# Nanobody swaps against NHE-RF1

The target is human Na(+)/H(+) exchange regulatory cofactor NHE-RF1.

Target sequence: GMLPRLCCLEKGPNGYGFHLHGEKGKLGQYIRLVEPGSPAEKAGLLAGDRLVEVNGENVEKETHQQVVSRIRAALNAVRLLVVDPETSTTL

Starting nanobody, numbered sequentially along the chain: QVQLQESGGGLVQPGGSLRLSCAASGFTFSEALMSWVRQAPGEGREWVSFIPFLSGRPYYADSVKGRFTIARDNVKNTLYLLMDSLKSDDTAVYYCAKQEVVYSRSGEVYWGQGTQVTVSS

The predicted pose of the binder on its target:
């Protein structure tokens, strides 16, 4: 099972503070790293989270560049719908 | 005060159908991430389905995909789960859940009291 979370990030002086990872040969993006003290950490984003939607648009079938472009198009804030694909059992 | 009240559970034979409802109050329902989660006897809670407010796009666990339908009614502030082709493995207490949307890590999940679904011949 997936634990859904809506993480609302406001852009800081050094950006949002997360790094995306795309797995070769597969669609979809994961959060690889969340910088301590960042807007991403404060919004509850976690390393390993799978990105499902950016600002209400499904990105599960998009490339890394497409997802990055959507995030960068948001001027000062972004809303990320994420799930933990490794947590299939309990909340 | 967030209030979530599930209803519509009951005893049903395999292959049967049930419609669960979750009446919500105390928050802006149209701006909430709403989920159904179930807990079978002796087991942890298992995510079933969720429906984000921005997209309105439903998402399902593989175990229920094709059999269950989640819906939200923002006029009636009600979340639904239509369950078709029920199996004994679907026996559980079903909970409505609401995630607080916040700009901080303190986002909470609010739970209803649950409604029992029992699938038995």
């Amino acid at each position: 099972g997936m634990l859904p979370r809506l993480c609302c990030l406001e852009k800081g002086p050094n950006g949002y503070g997360f790094h995306l990872h795309g797995e070769k040969g597969k669609l979809g993006q994961y959060i690889r790293l969340v910088e301590p003290g960042s807007p991403a950490e404060k919004a509850g984003l976690l390393a390993g989270d799978r990105l499902v939607e950016v600002n209400g648009e499904n990105v599960e079938k998009e490339t890394h560049q497409q997802v990055v472009s959507r995030i960068r198009a948001a001027l000062n804030a972004v809303r990320l719908l994420v799930v933990d694909p490794e947590t299939s059992t309990t909340l | 005060q967030v209030q979530l009240q599930e209803s519509g559970g009951g005893l049903v034979q395999p292959g049967g159908s049930l419609r669960l409802s979750c009446a919500a109050s105390g928050f802006t329902f149209s701006e909430a991430l709403m989920s159904w989660v179930r807990q079978a006897p002796g087991e942890g809670r298992e995510w079933v389905s969720f429906i984000p407010f921005l997209s309105g796009r439903p998402y399902y666990a593989d175990s229920v995909k094709g059999r269950f339908t989640i819906a939200r009614d923002n006029v009636k502030n009600t979340l639904y789960l239509l369950m078709d082709s029920l199996k004994s493995d679907d026996t559980a207490v079903y909970y409505c859940a609401k995630q607080e949307v916040v700009y901080s890590r303190s986002g909470e999940v609010y739970w209803g009291q649950g409604t029992q679904v029992t699938v038995s011949s």

All structures here are computed, so every effect on binding is a prediction rather than a measurement.

## Trial 1: S106R

Binder S106, in CDR3, has no stable contact with the target. Predicted affinity after S106R stands above that of the starting design, and this variant becomes the parent, the design that the next swap builds on. R106 finds no lasting partner either, although framework W111 now rests against target L3. The contacts offer no direct explanation for the gain.

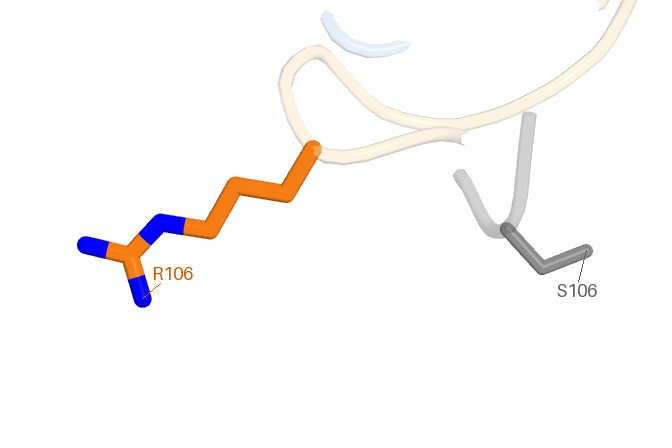
Binder S106R, old side chain gray and new orange, with no target residue (blue in close-ups) near enough to draw. The close-ups each come from a single predicted structure, whose polar contacts are dashed; the discussion ignores those that don't recur across predictions.

## Trial 2: V102F

Binder V102, in CDR3, grazes target L6, C8 and A43. V102F is predicted to leave the binder about as potent as the parent, which stays. F102 only brushes target C8 and R79, so the ring probably buries little extra surface.

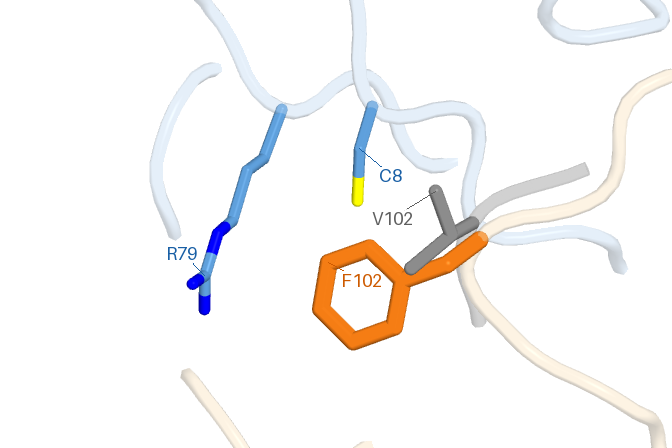
Binder V102F beside target C8 and R79.

## Trial 3: L33V, P52N, R105Y

In the binder, CDR1 L33 lies against target P4, R5 and L81, CDR2 P52 against target L81, and CDR3 R105 against target L46. Given these swaps, modelled binding drops, and the parent is kept.

V33 meets target L6 and L81, N52 hydrogen-bonds to target E53, and Y105 skims target K42. Binder F53 loses target L6. The new polar bond may not repay the lost packing, but no swap can be singled out.

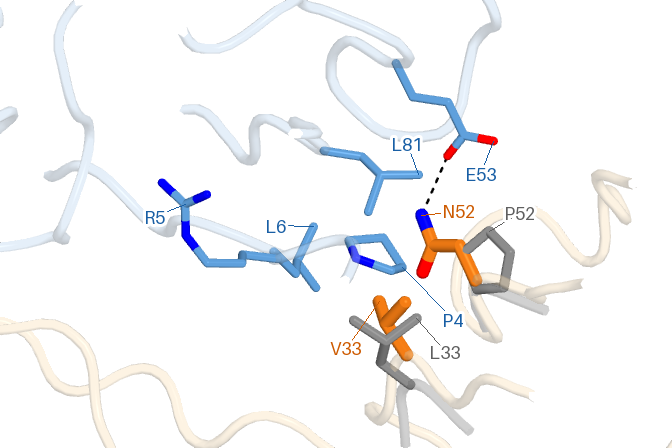
Binder L33V and P52N with target P4, R5, L6, E53 and L81.

## Trial 4: Q99F, V101F, V102F

In CDR3, Q99 lightly touches target L3, P4 and R5, V101 sits on target L6, and V102 grazes target L6, C8 and A43. The computed affinity conferred by the three phenylalanines trails that of the parent, so they are dropped.

All three find partners: F99 on target L3 and P4, F101 on target L6, and F102 on target R5 and A43. However, the pose shifts, and binder V109 and W111 leave target L3. The combined bulk may fit only by displacing the nanobody.

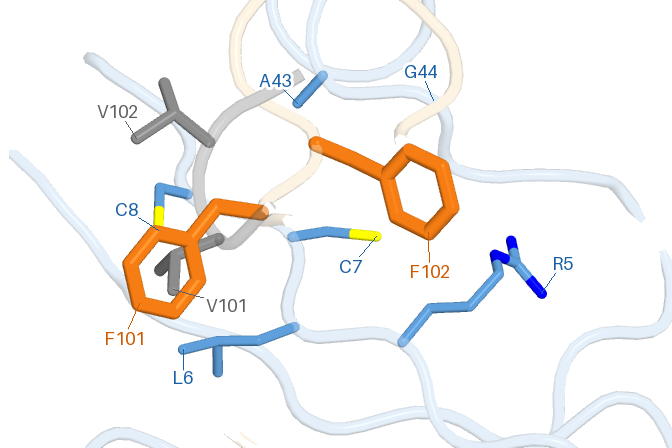
Binder V101F and V102F with target R5, L6, C8 and A43.

## Trial 5: R105D

Binder R105 leans on target L46. Predicted affinity after R105D stands far below that of the parent, which stays. No reliable bound structure emerges, so new contacts cannot be read. Aspartate may be too short to reach the leucine, and its negative charge may be unwelcome near target D49.

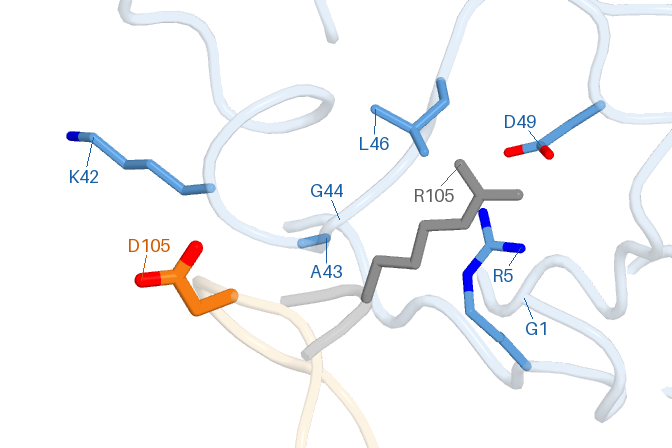
Binder R105D, overlaid on the parent's pose, near target K42, L46 and D49.

## Trial 6: V102I

Binder V102 has only glancing contact with target L6, C8 and A43. V102I is expected to leave binding about as strong as the parent's, and is not kept. I102 makes a backbone hydrogen bond with target L6. Such a bond needs no particular side chain, which may explain why isoleucine, like phenylalanine, changes little.

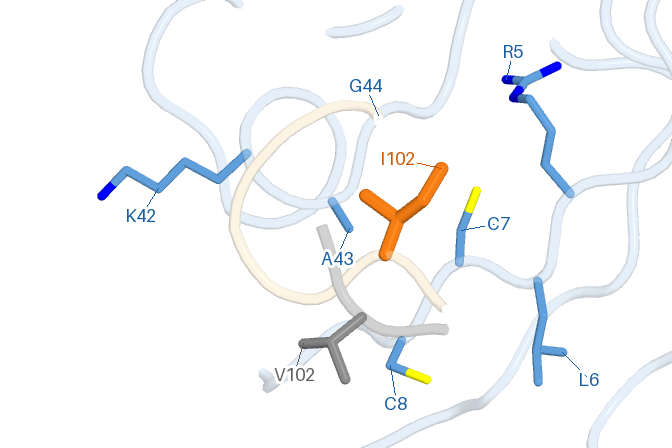
Binder V102I with target L6, C8 and A43.

## Trial 7: S35Q, V101T, E108R

CDR1 S35 just reaches target L3 and P4. In CDR3, V101 rests on target L6, and E108 has no regular partner. With these swaps, predicted binding rises, and the variant becomes the parent.

Q35 hydrogen-bonds to the backbone of target P4, while T101 only brushes target L6 and C8, and R108 stays free. Binder V37, W47 and F50 gain contact with target L3, P4 and L81, respectively. Glutamine's longer reach is a plausible contributor, though it is not tested alone.

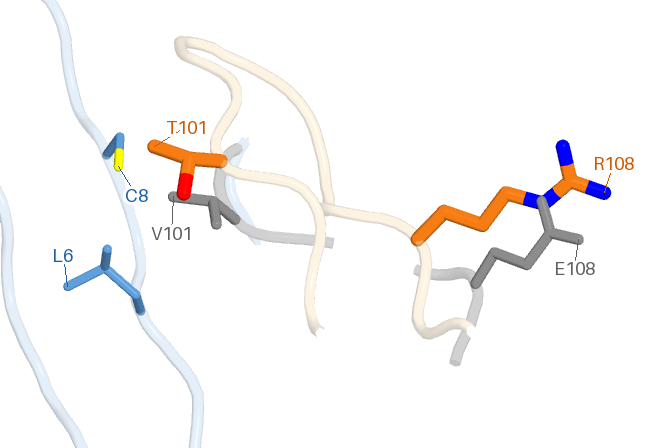
Binder V101T and E108R with target L6 and C8.

## Trial 8: L33V, S55L, Y103F

Binder L33 touches target R5, and CDR2 S55 hydrogen-bonds to target E53 while lying against target G56. CDR3 Y103 spreads over target C8, L9, E10, A77 and R79, hydrogen-bonding to the last. The modelled affinity of this variant trails the parent's by a wide margin, and it is discarded.

The binder cannot be placed with confidence. Two of the swaps remove hydroxyls, so lost hydrogen bonds are a possible cause.

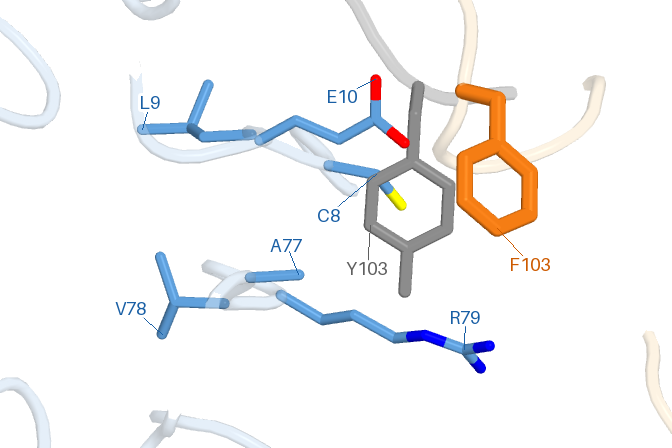
Binder Y103F, overlaid on the parent's pose, with target C8, E10, A77 and R79.

## Trial 9: Y103R

Binder Y103 covers the target patch around C8 and R79. Predicted affinity after Y103R stands below that of the parent, which is retained.

R103 forms a salt bridge with target E10 but gives up the ring's broad contact. Binder Q35, Q99 and S104 also lose hydrogen bonds to the target backbone. One charge pair seems a poor exchange for a well-seated aromatic ring.

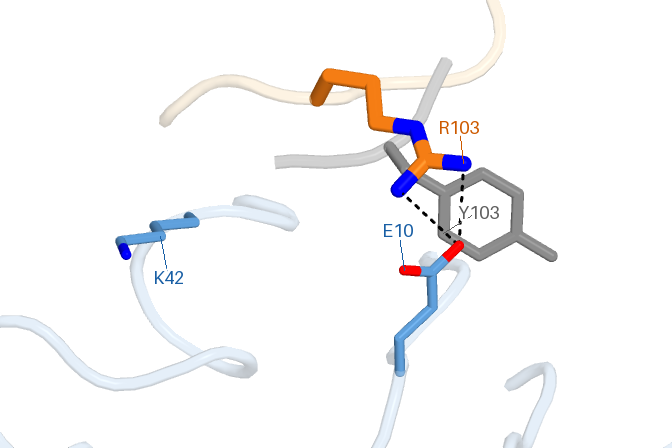
Binder Y103R with target E10 and K42.

## Trial 10: S55T, Y103R, R106N

Binder S55 bonds to target E53, and binder Y103 to target R79. In this parent, R106 shares a backbone hydrogen bond with target K42 and touches target G44. The swaps are predicted to render the binder far less potent, so the parent stays. No dependable pose results. Y103R is unfavorable alone, and the larger loss suggests that at least one companion adds to it.

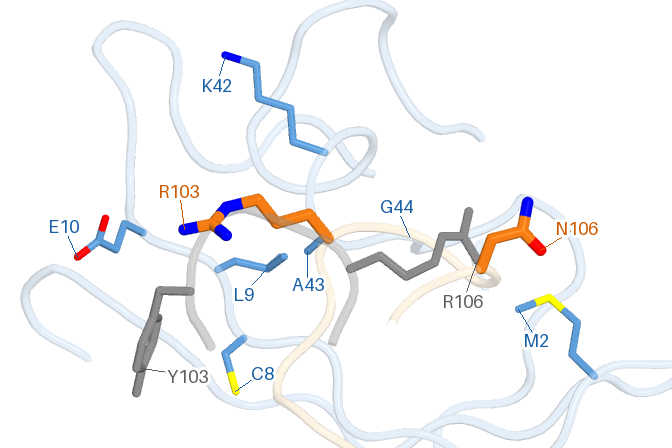
Binder Y103R and R106N, overlaid on the parent's pose, with target C8, E10, K42 and G44.

## Trial 11: T101V, Y103R

Binder T101 skims target L6 and C8, while Y103 spans the target's C8 and R79 patch. Given this pair, computed binding drops, and the parent is unchanged. V101 settles on target L6, and R103 again pairs with target E10. The restored valine apparently cannot make up for the missing tyrosine.

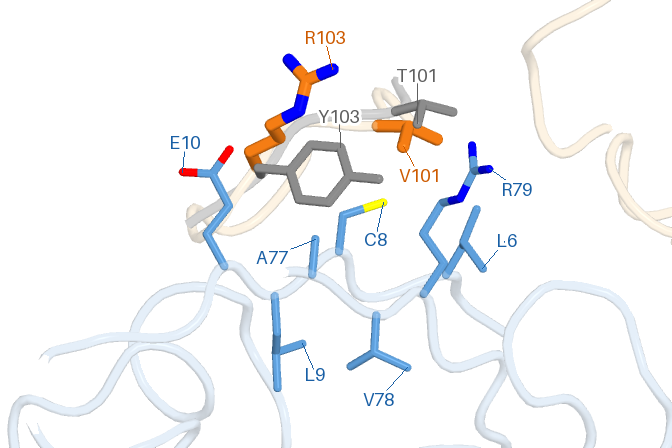
Binder T101V and Y103R with target L6, C8, E10 and R79.

## Trial 12: Q35S, L54I, R106N

Binder Q35 and R106 bond to the target backbone at P4 and K42, respectively, and CDR2 L54 lies against target N55, G56 and R79. The predicted affinity conferred by these swaps falls short of the parent's, and none is kept.

I54 trades target N55 for L6, S35 only grazes target L3 and P4, and N106 has no consistent contact. Losing the bonds to the target backbone may explain the decline, though the three effects cannot be separated.

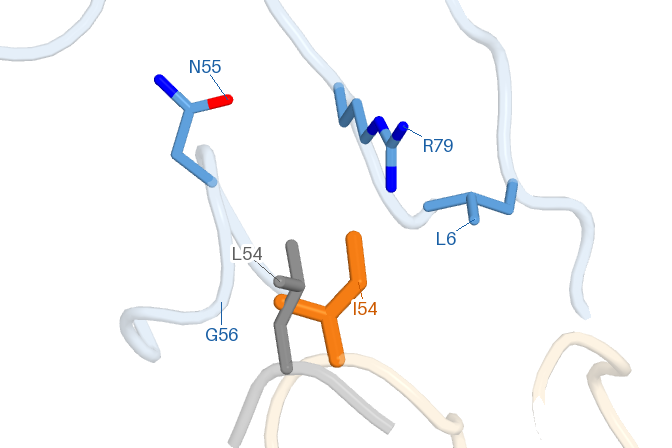
Binder L54I with target L6, N55, G56 and R79.

## Trial 13: V102R, R106S

Binder V102 brushes target C8, and binder R106 engages target K42 and G44. Modelled affinity after both swaps stands roughly level with that of the parent, which stays. R102 still only grazes target C8, and S106 preserves the backbone bond to target K42. Side-chain identity seems to matter little here, although the swaps could offset each other.

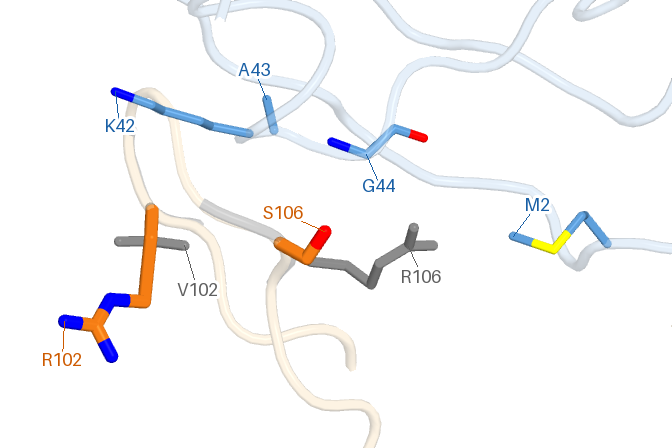
Binder V102R and R106S with target M2, K42, A43 and G44.

## Trial 14: F50R, L54H, S55P

In CDR2, F50 sits on target P4 and L81, L54 on target N55, G56 and R79, and S55 bonds to target E53. These swaps are expected to make the binder much weaker than the parent, and are set aside.

The modelled placement is too uncertain to read. A charge on a hydrophobic patch, a more polar replacement for leucine and a proline that constrains the loop could each contribute.

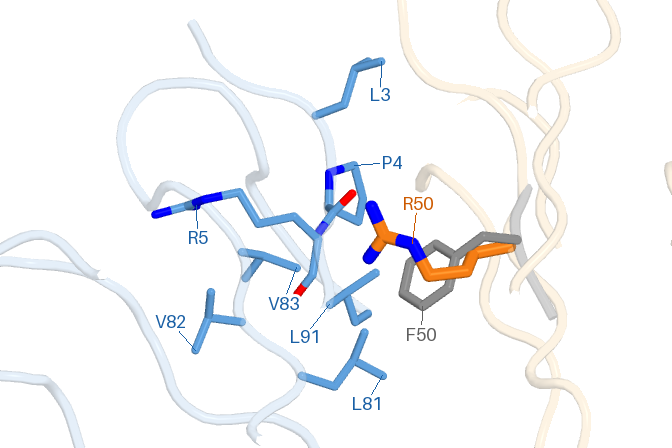
Binder F50R, overlaid on the parent's pose, with target P4, L81 and V83.

## Trial 15: S55T

Binder S55 hydrogen-bonds to target E53 and nestles against target G56. Given S55T alone, predicted binding drops sharply, and the parent stays.

There is no trustworthy pose to inspect. Threonine keeps the hydroxyl, so its extra methyl probably crowds a tight site or misdirects the bond. That would also fit the large losses in variants carrying leucine or proline here.

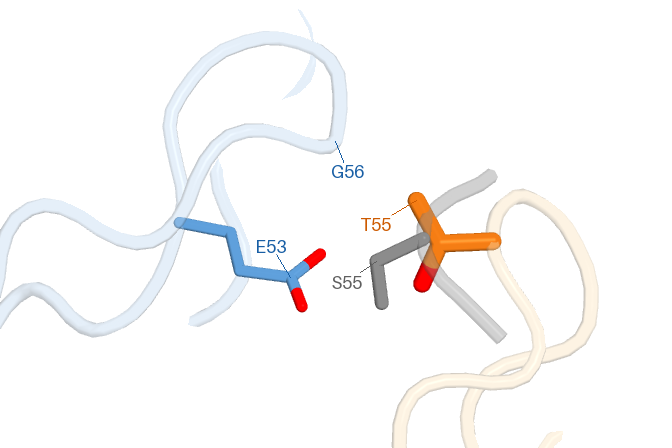
Binder S55T with target E53 and G56.

## Trial 16: Q99G, T101V

Binder Q99 contacts target R5 and L6, hydrogen-bonding to the latter's backbone, while T101 skims target L6 and C8. The predicted affinity conferred by this pair exceeds that of the parent, and both swaps are kept.

G99 only brushes target P4, and V101 rests on target L6. Binder L33 and Q35 now lie against target P4, though Q35 loses its hydrogen bond, and binder R57 regains target N58. Glycine may give the loops room to settle while valine suits the nonpolar leucine, but neither is isolated.

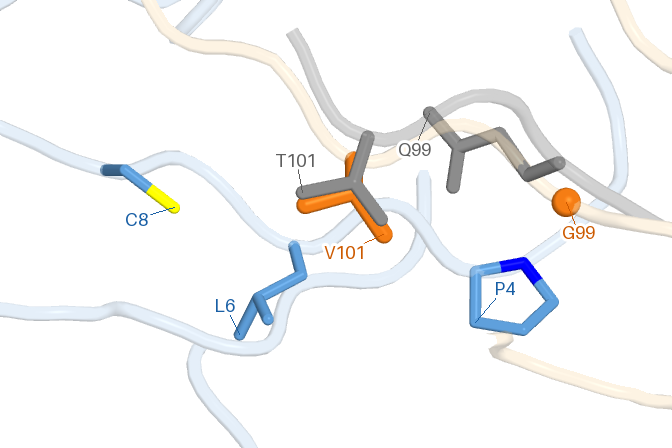
Binder Q99G and T101V with target P4, L6 and C8.

## Final design: S35Q, Q99G, S106R, E108R

Trial 16 gives the best design overall, predicted to bind far better than the start.

Final sequence: QVQLQESGGGLVQPGGSLRLSCAASGFTFSEALMQWVRQAPGEGREWVSFIPFLSGRPYYADSVKGRFTIARDNVKNTLYLLMDSLKSDDTAVYYCAKGEVVYSRRGRVYWGQGTQVTVSS

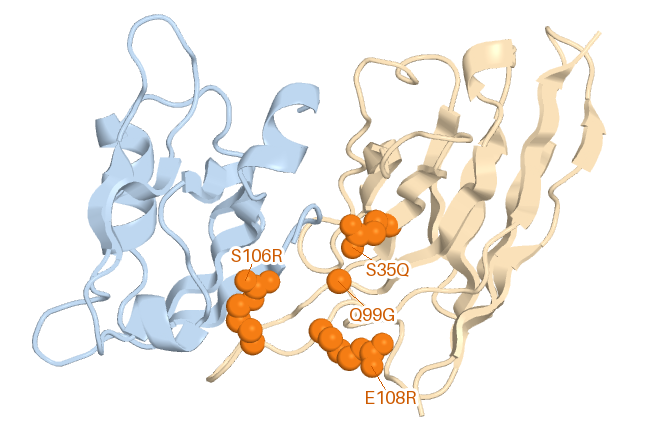
The final complex, target pale blue and binder pale orange, with side chains changed from the start as orange spheres.

## What the predictions favor

The predictions favor hydrophobic binder residues over the target's L3, P4, L6, L81 and V83. Binder L33, F50, P52, F53, L54, V101, V109 and W111 supply that cover. Beside it, binder S55 and Y59 hydrogen-bond to target E53, and position 55 appears to need serine's small size.

CDR3 holds target L6, C8 and K42 through backbone hydrogen bonds. The models prefer tyrosine at binder position 103 and arginine at 105, while 102 tolerates varied side chains. Binder R106 helps without a clear structural reason, and Q35, G99 and R108 are supported only in combination.

The predictions argue against enlarging binder S55, placing aspartate at 105, trading the ring at 103 for a salt bridge, or crowding CDR3 with several phenylalanines at once.